Changing an antibody Fv against the ubiquitin-like domain of DNA damage-inducible protein 1

The antibody covers a largely helical surface where acidic side chains border a hydrophobic patch, and reaches onto neighboring loops. This surface belongs to the ubiquitin-like domain of Yarrowia lipolytica DNA damage-inducible protein 1. All structures and outcomes here are computed predictions, untested by experiment.

Target sequence: MQIFVTTPSENVFGLEVAADMAYEDLLAFVEMEASVPSKDIILSLNGNPIVDTDPKATIGSLGVTDNSMLLLTTKRVAP

Starting antibody: VH: QVQLVQSGAEVKKPGASVKVSCKAFGYTFTDRFMHWVRQAPGQGLEWVGWISPRYGMANYAQKFQGRVTMTRDTSISTAYMELSRLRSDDTAVYYCARGRGPNGEFDIWGQGTMVTVSS VL: DIQMTQSPSSVSASVGDRVTIACRASESISDDLNWYQQRPGKAPQLLIYAASSLESGVPSRFSGSGSGTDFTLTINSLQPEDFATYYCQQDYGAPYTFGGGTKLEIK

The predicted pose of the binder on its target:
Amino acid sequence: MQIFVTTPSENVFGLEVAADMAYEDLLAFVEMEASVPSKDIILSLNGNPIVDTDPKATIGSLGVTDNSMLLLTTKRVAP
Amino acid sequence: QVQLVQSGAEVKKPGASVKVSCKAFGYTFTDRFMHWVRQAPGQGLEWVGWISPRYGMANYAQKFQGRVTMTRDTSISTAYMELSRLRSDDTAVYYCARGRGPNGEFDIWGQGTMVTVSS
Amino acid sequence: DIQMTQSPSSVSASVGDRVTIACRASESISDDLNWYQQRPGKAPQLLIYAASSLESGVPSRFSGSGSGTDFTLTINSLQPEDFATYYCQQDYGAPYTFGGGTKLEIK
Repeated sequence: MQIFVTTPSENVFGLEVAADMAYEDLLAFVEMEASVPSKDIILSLNGNPIVDTDPKATIGSLGVTDNSMLLLTTKRVAP
Repeated sequence: QVQLVQSGAEVKKPGASVKVSCKAFGYTFTDRFMHWVRQAPGQGLEWVGWISPRYGMANYAQKFQGRVTMTRDTSISTAYMELSRLRSDDTAVYYCARGRGPNGEFDIWGQGTMVTVSS
Repeated sequence: DIQMTQSPSSVSASVGDRVTIACRASESISDDLNWYQQRPGKAPQLLIYAASSLESGVPSRFSGSGSGTDFTLTINSLQPEDFATYYCQQDYGAPYTFGGGTKLEIK
């Protein structure tokens, strides 16, 4: 399935993922595309930050579906 | 018994390519990222990149971008690293290493593959 | 890229000694710091993850501490099998960089 990630600079990129993907794996793919350490990434779905989540939880169980738009924010202020 | 078994030593000329294999045993190959780390003779360790065997996506250190390709064949639980346009300073032992998660806790290592680049 | 600096580059010690190896990151990496042991001619082996967590099967004489930028590996009561090279590695962000290594030699 296809998802989209919007960065703080308002760039958008797409990822091809599966509903059974572990959340930690999604974070690694977002780190690859956005050049933000996965440990600093906060992803929000429908205005709700995904926080305090089991890293092994599937993204489908978190409500991610085909054509979902995720907002990327960071825990740290970028230098 | 969990182990990673790598292909044998290679001797190459500058400008050639090398492809190193890493076969996984004793765990579900698609459950863990596979990392590649190299070590020049008498030197320290250098991370090359990772591949997600489940999805086939890979991430490379910028130093290797454009020269390295990481692939896998899930039907034989094998990861590959190909390095092109070889130079003498690519002479190193190349290790595959399994990550506990997608980041760099490398809990299982292959035995290493010596790649020698000489004119 | 996050630079990892180890010190000392080598140390001579005797069986039974206590040894401390330092690792410094060029920016904060929280506790995302791993330690590896590499015996001559062998692949590295994970000793410590998350700065202070001991990997399964690793003897309790090994311990790690630190957070942020400054980390240490301590080996209490050295054994003959501990004479090896030790590497720190950050796994905070790619590229997952290693320290230059510390060679522990028999005095």

Binder residues are marked VH (heavy) or VL (light) and numbered sequentially along each chain. Each variant is compared with the parent sequence, meaning the best design so far.

1. What's the binding verdict on VH p.Met57Arg? Indifferent: no real change is predicted, so the parent sequence stays. In CDR-H2, methionine lies against target Phe29 and Met32, whereas arginine keeps only Phe29. Elsewhere, VL Asp91 gains a salt bridge and backbone hydrogen bond to target Lys39, which may offset the loss.

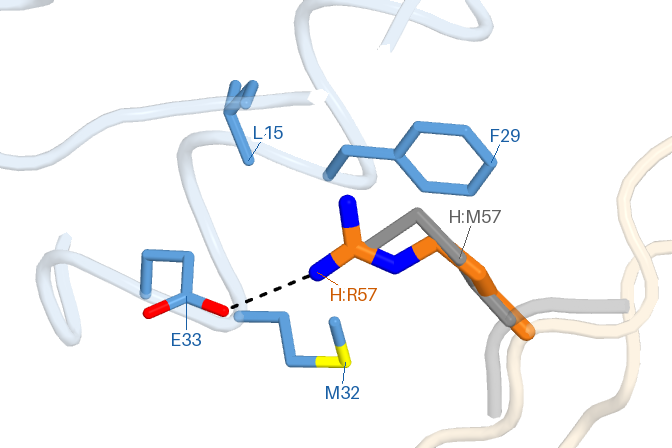
VH p.Met57Arg, with the old side chain gray, the new one orange, and target Phe29, Met32 and Glu33 blue. In every panel, a dashed line is a polar contact in that particular model; the discussion ignores those that don't recur across predictions.

2. Is VH p.Phe33Leu / VL p.Asp32Phe / VL p.Tyr92Ile a gain-of-affinity combination? No, predicted affinity falls sharply. In the parent sequence, VH Phe33 covers target Asp25, Ala28 and Phe29, VL Asp32 pairs with target Lys39, and VL Tyr92 hydrogen-bonds to target Asp40 and Arg76. The variant cannot be placed reliably, but losing two aromatic contacts and a complementary charge plausibly hurts.

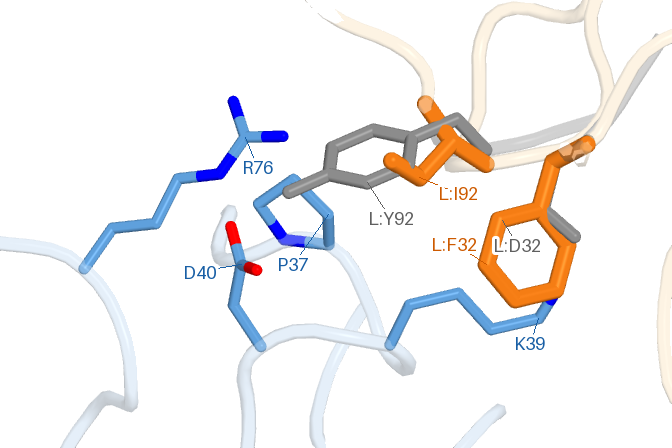
VL p.Tyr92Ile / VL p.Asp32Phe, overlaid on the parent pose, with target Pro37, Lys39, Asp40 and Arg76.

3. Suppose someone swaps in VL p.Ser28Glu / VL p.Ala94Tyr. Is that an upgrade for binding? No, a large predicted downgrade. The original serine and alanine make backbone hydrogen bonds to target Arg76 and Glu31, respectively. The new arrangement is uncertain, though tyrosine may be too bulky beside Glu31.

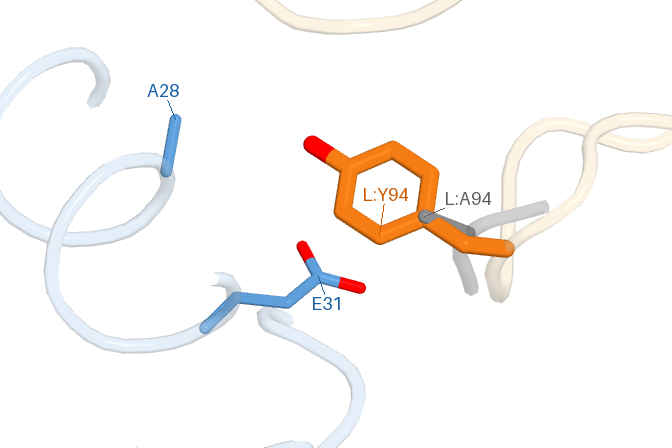
VL p.Ala94Tyr with target Ala28 and Glu31.

4. What's the verdict on VL p.Ser30Asn? Indifferent: modelled binding is about the same, and serine stays. Neither side chain at this CDR-L1 position steadily touches the target. VL Asp91 gains a salt bridge to target Lys39 while VL Tyr92 loses target Asp40, and VH Arg32 approaches the like-charged target Lys56. These shifts may cancel.

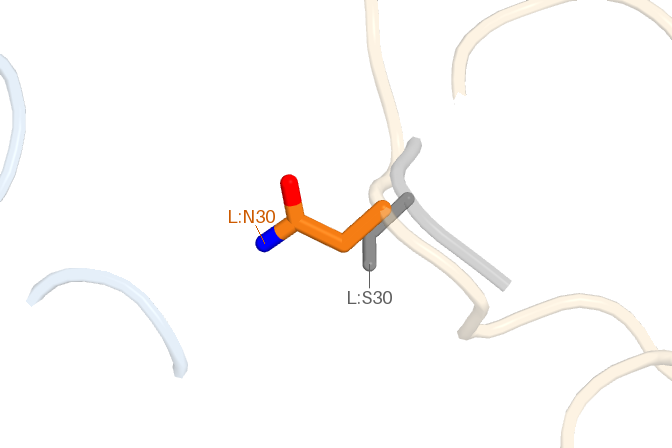
VL p.Ser30Asn, with no target residue near enough to draw.

5. Does VH p.Ala58Thr / VH p.Arg100Leu / VL p.Ala94Leu raise affinity? No, it greatly reduces predicted affinity and leaves no dependable pose. The two original VH residues only graze target Met32 and Lys56. Crowding at VL 94, whose backbone bonds to target Glu31, is again a possible cause, although the changes are not separated.

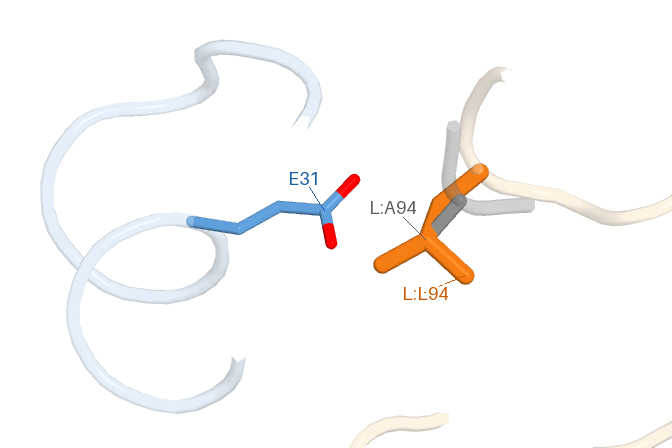
VL p.Ala94Leu with target Glu31.

6. Would swapping in VH p.Arg32His / VH p.Pro102Ser / VL p.Glu55Gln be an upgrade? No, a steep computed downgrade. Of the three original residues, only VH Pro102 in CDR-H3 makes steady contact, resting against target Glu24 and Ala28. Losing its rigid ring could loosen the loop, but the variant's geometry is unresolved.

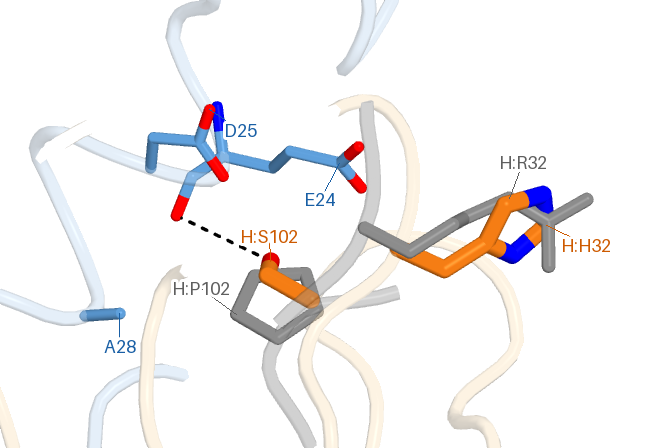
VH p.Pro102Ser / VH p.Arg32His with target Glu24, Asp25 and Ala28.

7. What's the binding verdict on VL p.Ala94Val? Unfavorable: much weaker binding is predicted. This isolates the CDR-L3 position whose backbone bonds to target Glu31. No trustworthy complex emerges, but the harm from even valine suggests little room here, consistent with the tyrosine and leucine variants.

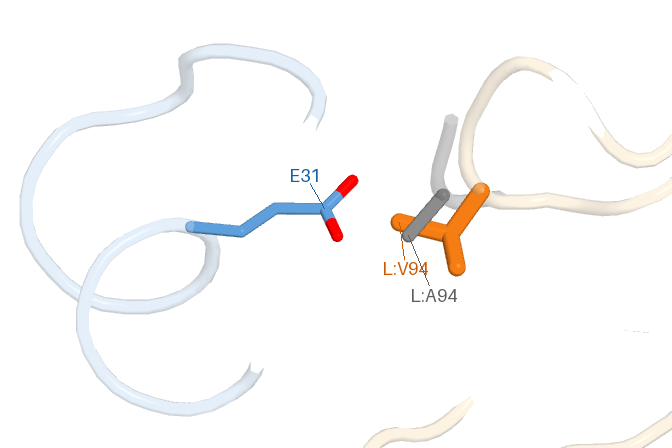
VL p.Ala94Val with target Glu31.

8. Is VH p.Phe33Tyr / VH p.Met57Leu a gain-of-affinity pair? No, it reduces predicted affinity. Tyrosine in CDR-H1 adds a hydrogen bond to target Asp25 but gives up Ala28 and Phe29, while leucine keeps target Phe29 and loses Met32. VH Ser52 also leaves target Phe29, and VL Tyr96 loses its bond to target Glu31. New polar contacts, including VL Asp91 with target Lys39, apparently cannot repay these losses.

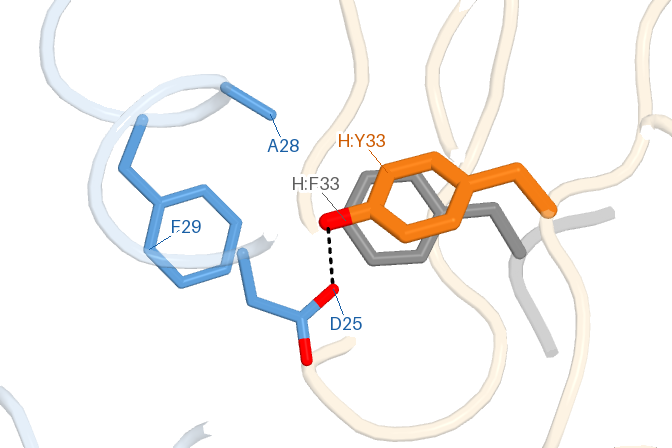
VH p.Phe33Tyr with target Asp25, Ala28 and Phe29.

9. Suppose someone swaps in VH p.Met57Arg / VH p.Gly101Ser. Is that an upgrade? Yes, a predicted upgrade, and it becomes the parent sequence. Arginine keeps target Phe29 and trades Met32 for a salt bridge with Glu33. Glycine only brushes target Glu24, and serine makes no steady contact. Because arginine alone is neutral in variant 1, serine seems to matter, perhaps through loop shape, though its contacts do not explain how.

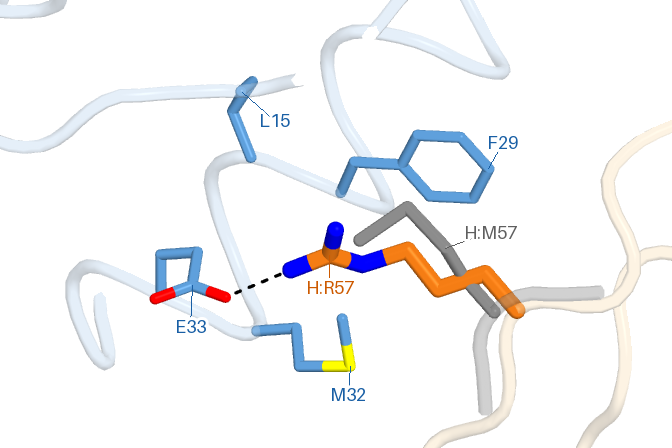
VH p.Met57Arg with target Leu15, Phe29, Met32 and Glu33.

10. What's the verdict on VH p.Phe33Leu / VL p.Tyr92Phe / VL p.Gly93Tyr? Unfavorable: far weaker predicted binding, with no reliable placement. Leucine removes the ring covering target Ala28 and Phe29, and phenylalanine lacks the hydroxyl suited to bonding target Asp40 and Arg76. Tyrosine adds bulk where glycine skims target Glu31 and Pro37. Any of these could contribute.

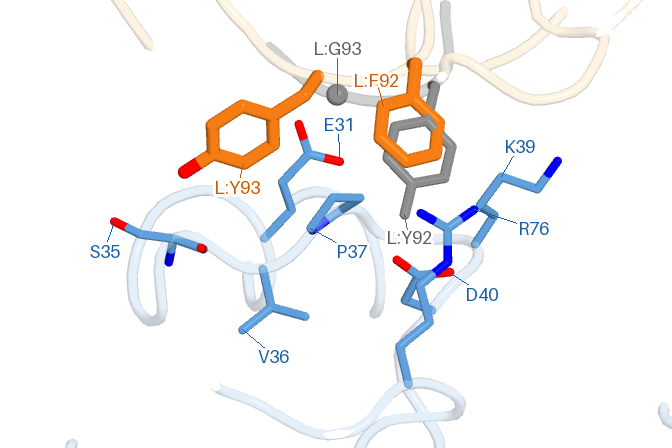
VL p.Tyr92Phe / VL p.Gly93Tyr with target Glu31, Pro37, Asp40 and Arg76.

11. Does VH p.Phe33Trp / VH p.Ala58Thr / VH p.Ser101Pro raise affinity? No, computed affinity drops greatly. Tryptophan retains phenylalanine's contacts and adds a hydrogen bond to target Asp25, while threonine and proline hardly reach the target. However, VH Trp50 loses target Ala28, VL Glu27 its salt bridge to target Arg76, and VL Tyr96 its bond to target Glu31. A larger ring or stiffer loop may disturb the wider fit.

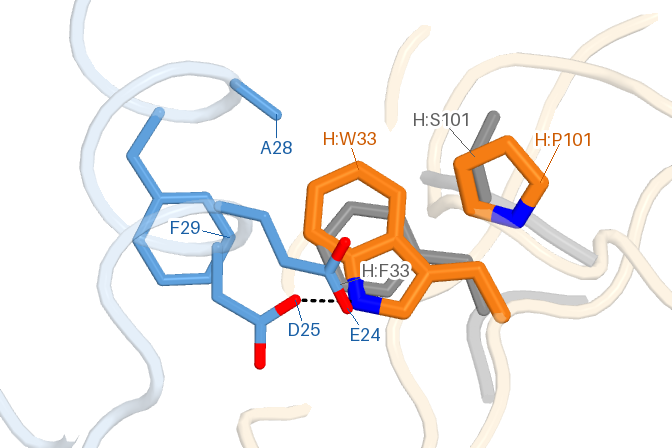
VH p.Phe33Trp / VH p.Ser101Pro with target Glu24, Asp25, Ala28 and Phe29.

12. Would VH p.Arg57Ile / VH p.Pro102Phe be an upgrade for binding? No, a large predicted downgrade. Isoleucine cannot replace arginine's salt bridge to target Glu33, and phenylalanine may not fit where proline meets target Glu24. Without a credible pose, both explanations remain inferences.

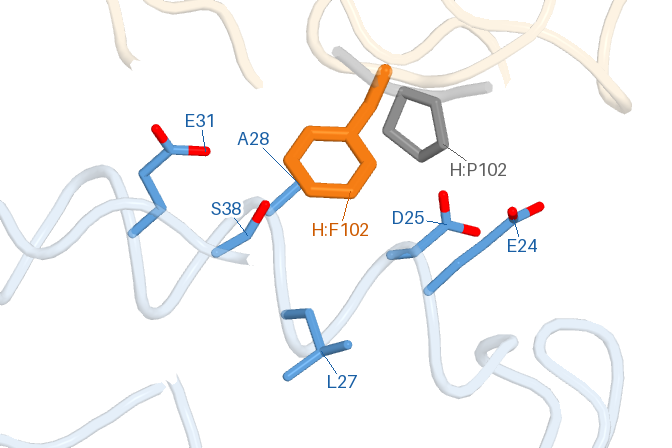
VH p.Pro102Phe with target Glu24, Asp25, Ala28 and Glu31.

13. What's the binding verdict on VH p.Pro102Ser alone? Unfavorable: much weaker binding is expected. Serine still touches target Glu24 and adds a hydrogen bond to Asp25, so the contacts do not explain the result. Proline may hold CDR-H3 in a useful shape, which would also fit variants 6 and 12.

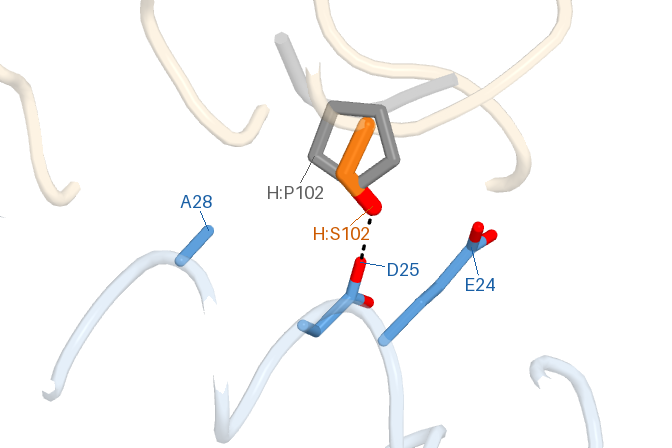
VH p.Pro102Ser with target Glu24, Asp25 and Ala28.

14. Is VH p.Tyr55Val a gain-of-affinity substitution? Yes, predicted affinity improves, and valine enters the parent sequence. Tyrosine in CDR-H2 touches target Met21 and Phe29. Valine keeps Phe29, while neighboring VH Arg54 now settles against target Asp20 and Met21, perhaps because the smaller side chain makes room. The gain comes despite VL Glu27, Ser28 and Tyr92 losing polar contacts with target Arg76.

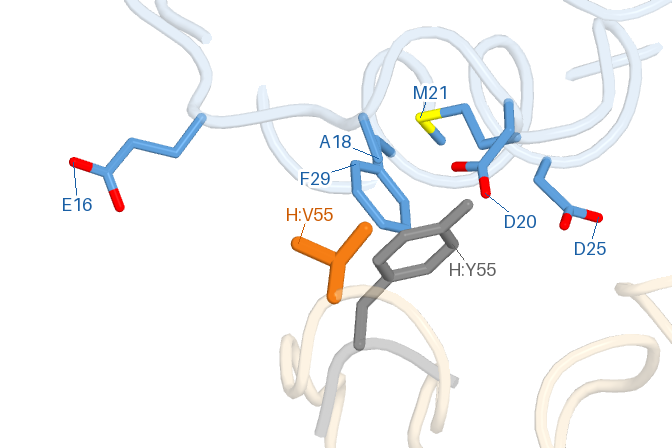
VH p.Tyr55Val with target Asp20, Met21 and Phe29.

15. Suppose someone swaps in VH p.Asn59Gly / VL p.Asp91Asn / VL p.Ala94Ser. Is that an upgrade? Yes, a predicted upgrade, and all three are carried forward. Serine, small and polar, keeps the backbone bond to target Glu31 and adds a side-chain one. VH Asn103 and VL Tyr96 also gain contacts with that glutamate. Glycine largely releases target Met32, which VH Trp50 picks up, while VL Asn91 gives up the salt bridge to target Lys39. Better engagement of target Glu31 is a plausible cause, but no single change can be credited.

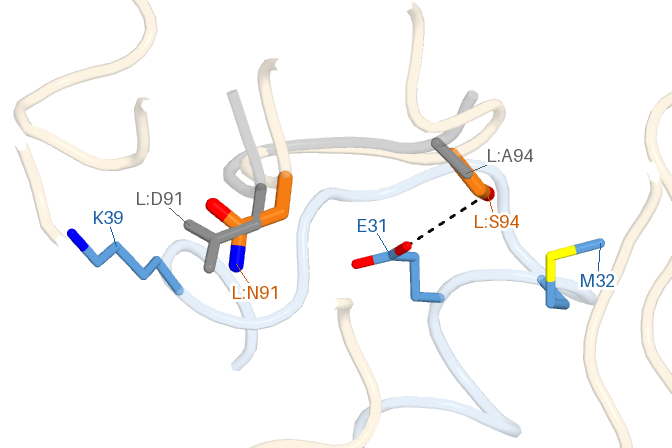
VL p.Ala94Ser / VL p.Asp91Asn with target Glu31, Met32 and Lys39.

16. What's the verdict on VH p.Val55Tyr? Unfavorable: weaker predicted binding, so valine stays. In this background, both residues touch target Met21 and Phe29. With tyrosine, however, VH Arg54 loses target Asp20 and Met21, and VL Tyr96 no longer rests against target Glu31. This supports the idea that the larger ring obstructs its neighbor.

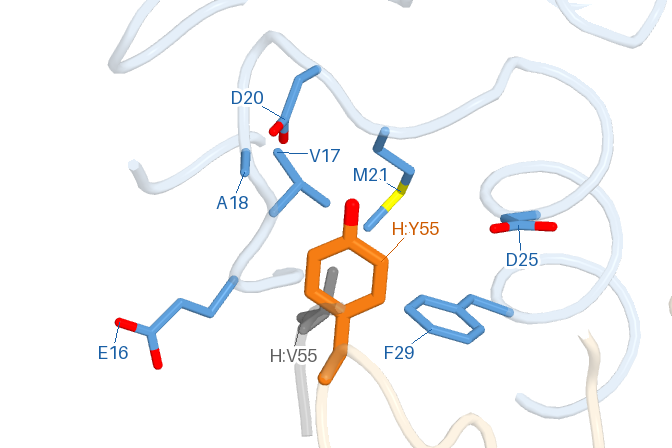
VH p.Val55Tyr with target Asp20, Met21 and Phe29.

The best design overall is variant 15, predicted to bind far better than the start. It carries VH p.Tyr55Val / p.Met57Arg / p.Asn59Gly / p.Gly101Ser and VL p.Asp91Asn / p.Ala94Ser.

Its sequence: VH: QVQLVQSGAEVKKPGASVKVSCKAFGYTFTDRFMHWVRQAPGQGLEWVGWISPRVGRAGYAQKFQGRVTMTRDTSISTAYMELSRLRSDDTAVYYCARGRSPNGEFDIWGQGTMVTVSS VL: DIQMTQSPSSVSASVGDRVTIACRASESISDDLNWYQQRPGKAPQLLIYAASSLESGVPSRFSGSGSGTDFTLTINSLQPEDFATYYCQQNYGSPYTFGGGTKLEIK

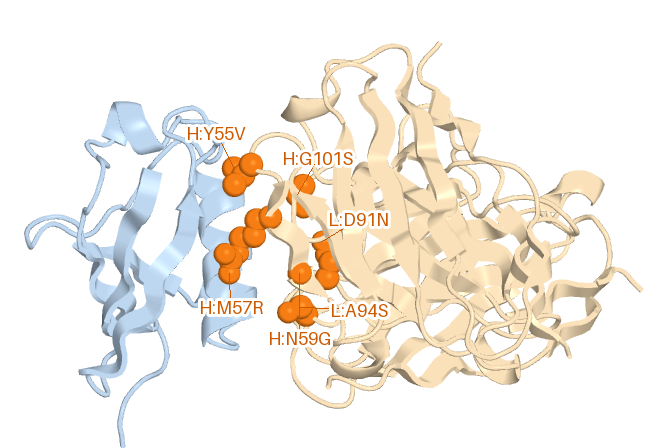
The whole final complex, with the target pale blue, the binder pale orange, and side chains that differ from the start as orange spheres.

On this target, the predictions favor hydrophobic cover over Ala28, Phe29 and Met32, supplied by VH Phe33 and Trp50, with a compact valine at VH 55. Around that patch they favor complementary charges: VH Arg54 and Arg57 toward target Asp20 and Glu33, and VL Asp31 and Asp32 toward target Lys39. Target Glu31 takes hydrogen bonds from VH Asn103, VL Ser94 and VL Tyr96, and target Asp40 takes one from VL Tyr92.

The predictions also favor keeping proline at VH 102 and avoiding branched or bulky side chains at VL 94. Every variant replacing VH Phe33 fares worse, although each includes other changes. An extra hydrogen bond to target Asp25 appears to be a poor trade for hydrophobic fit or loop rigidity.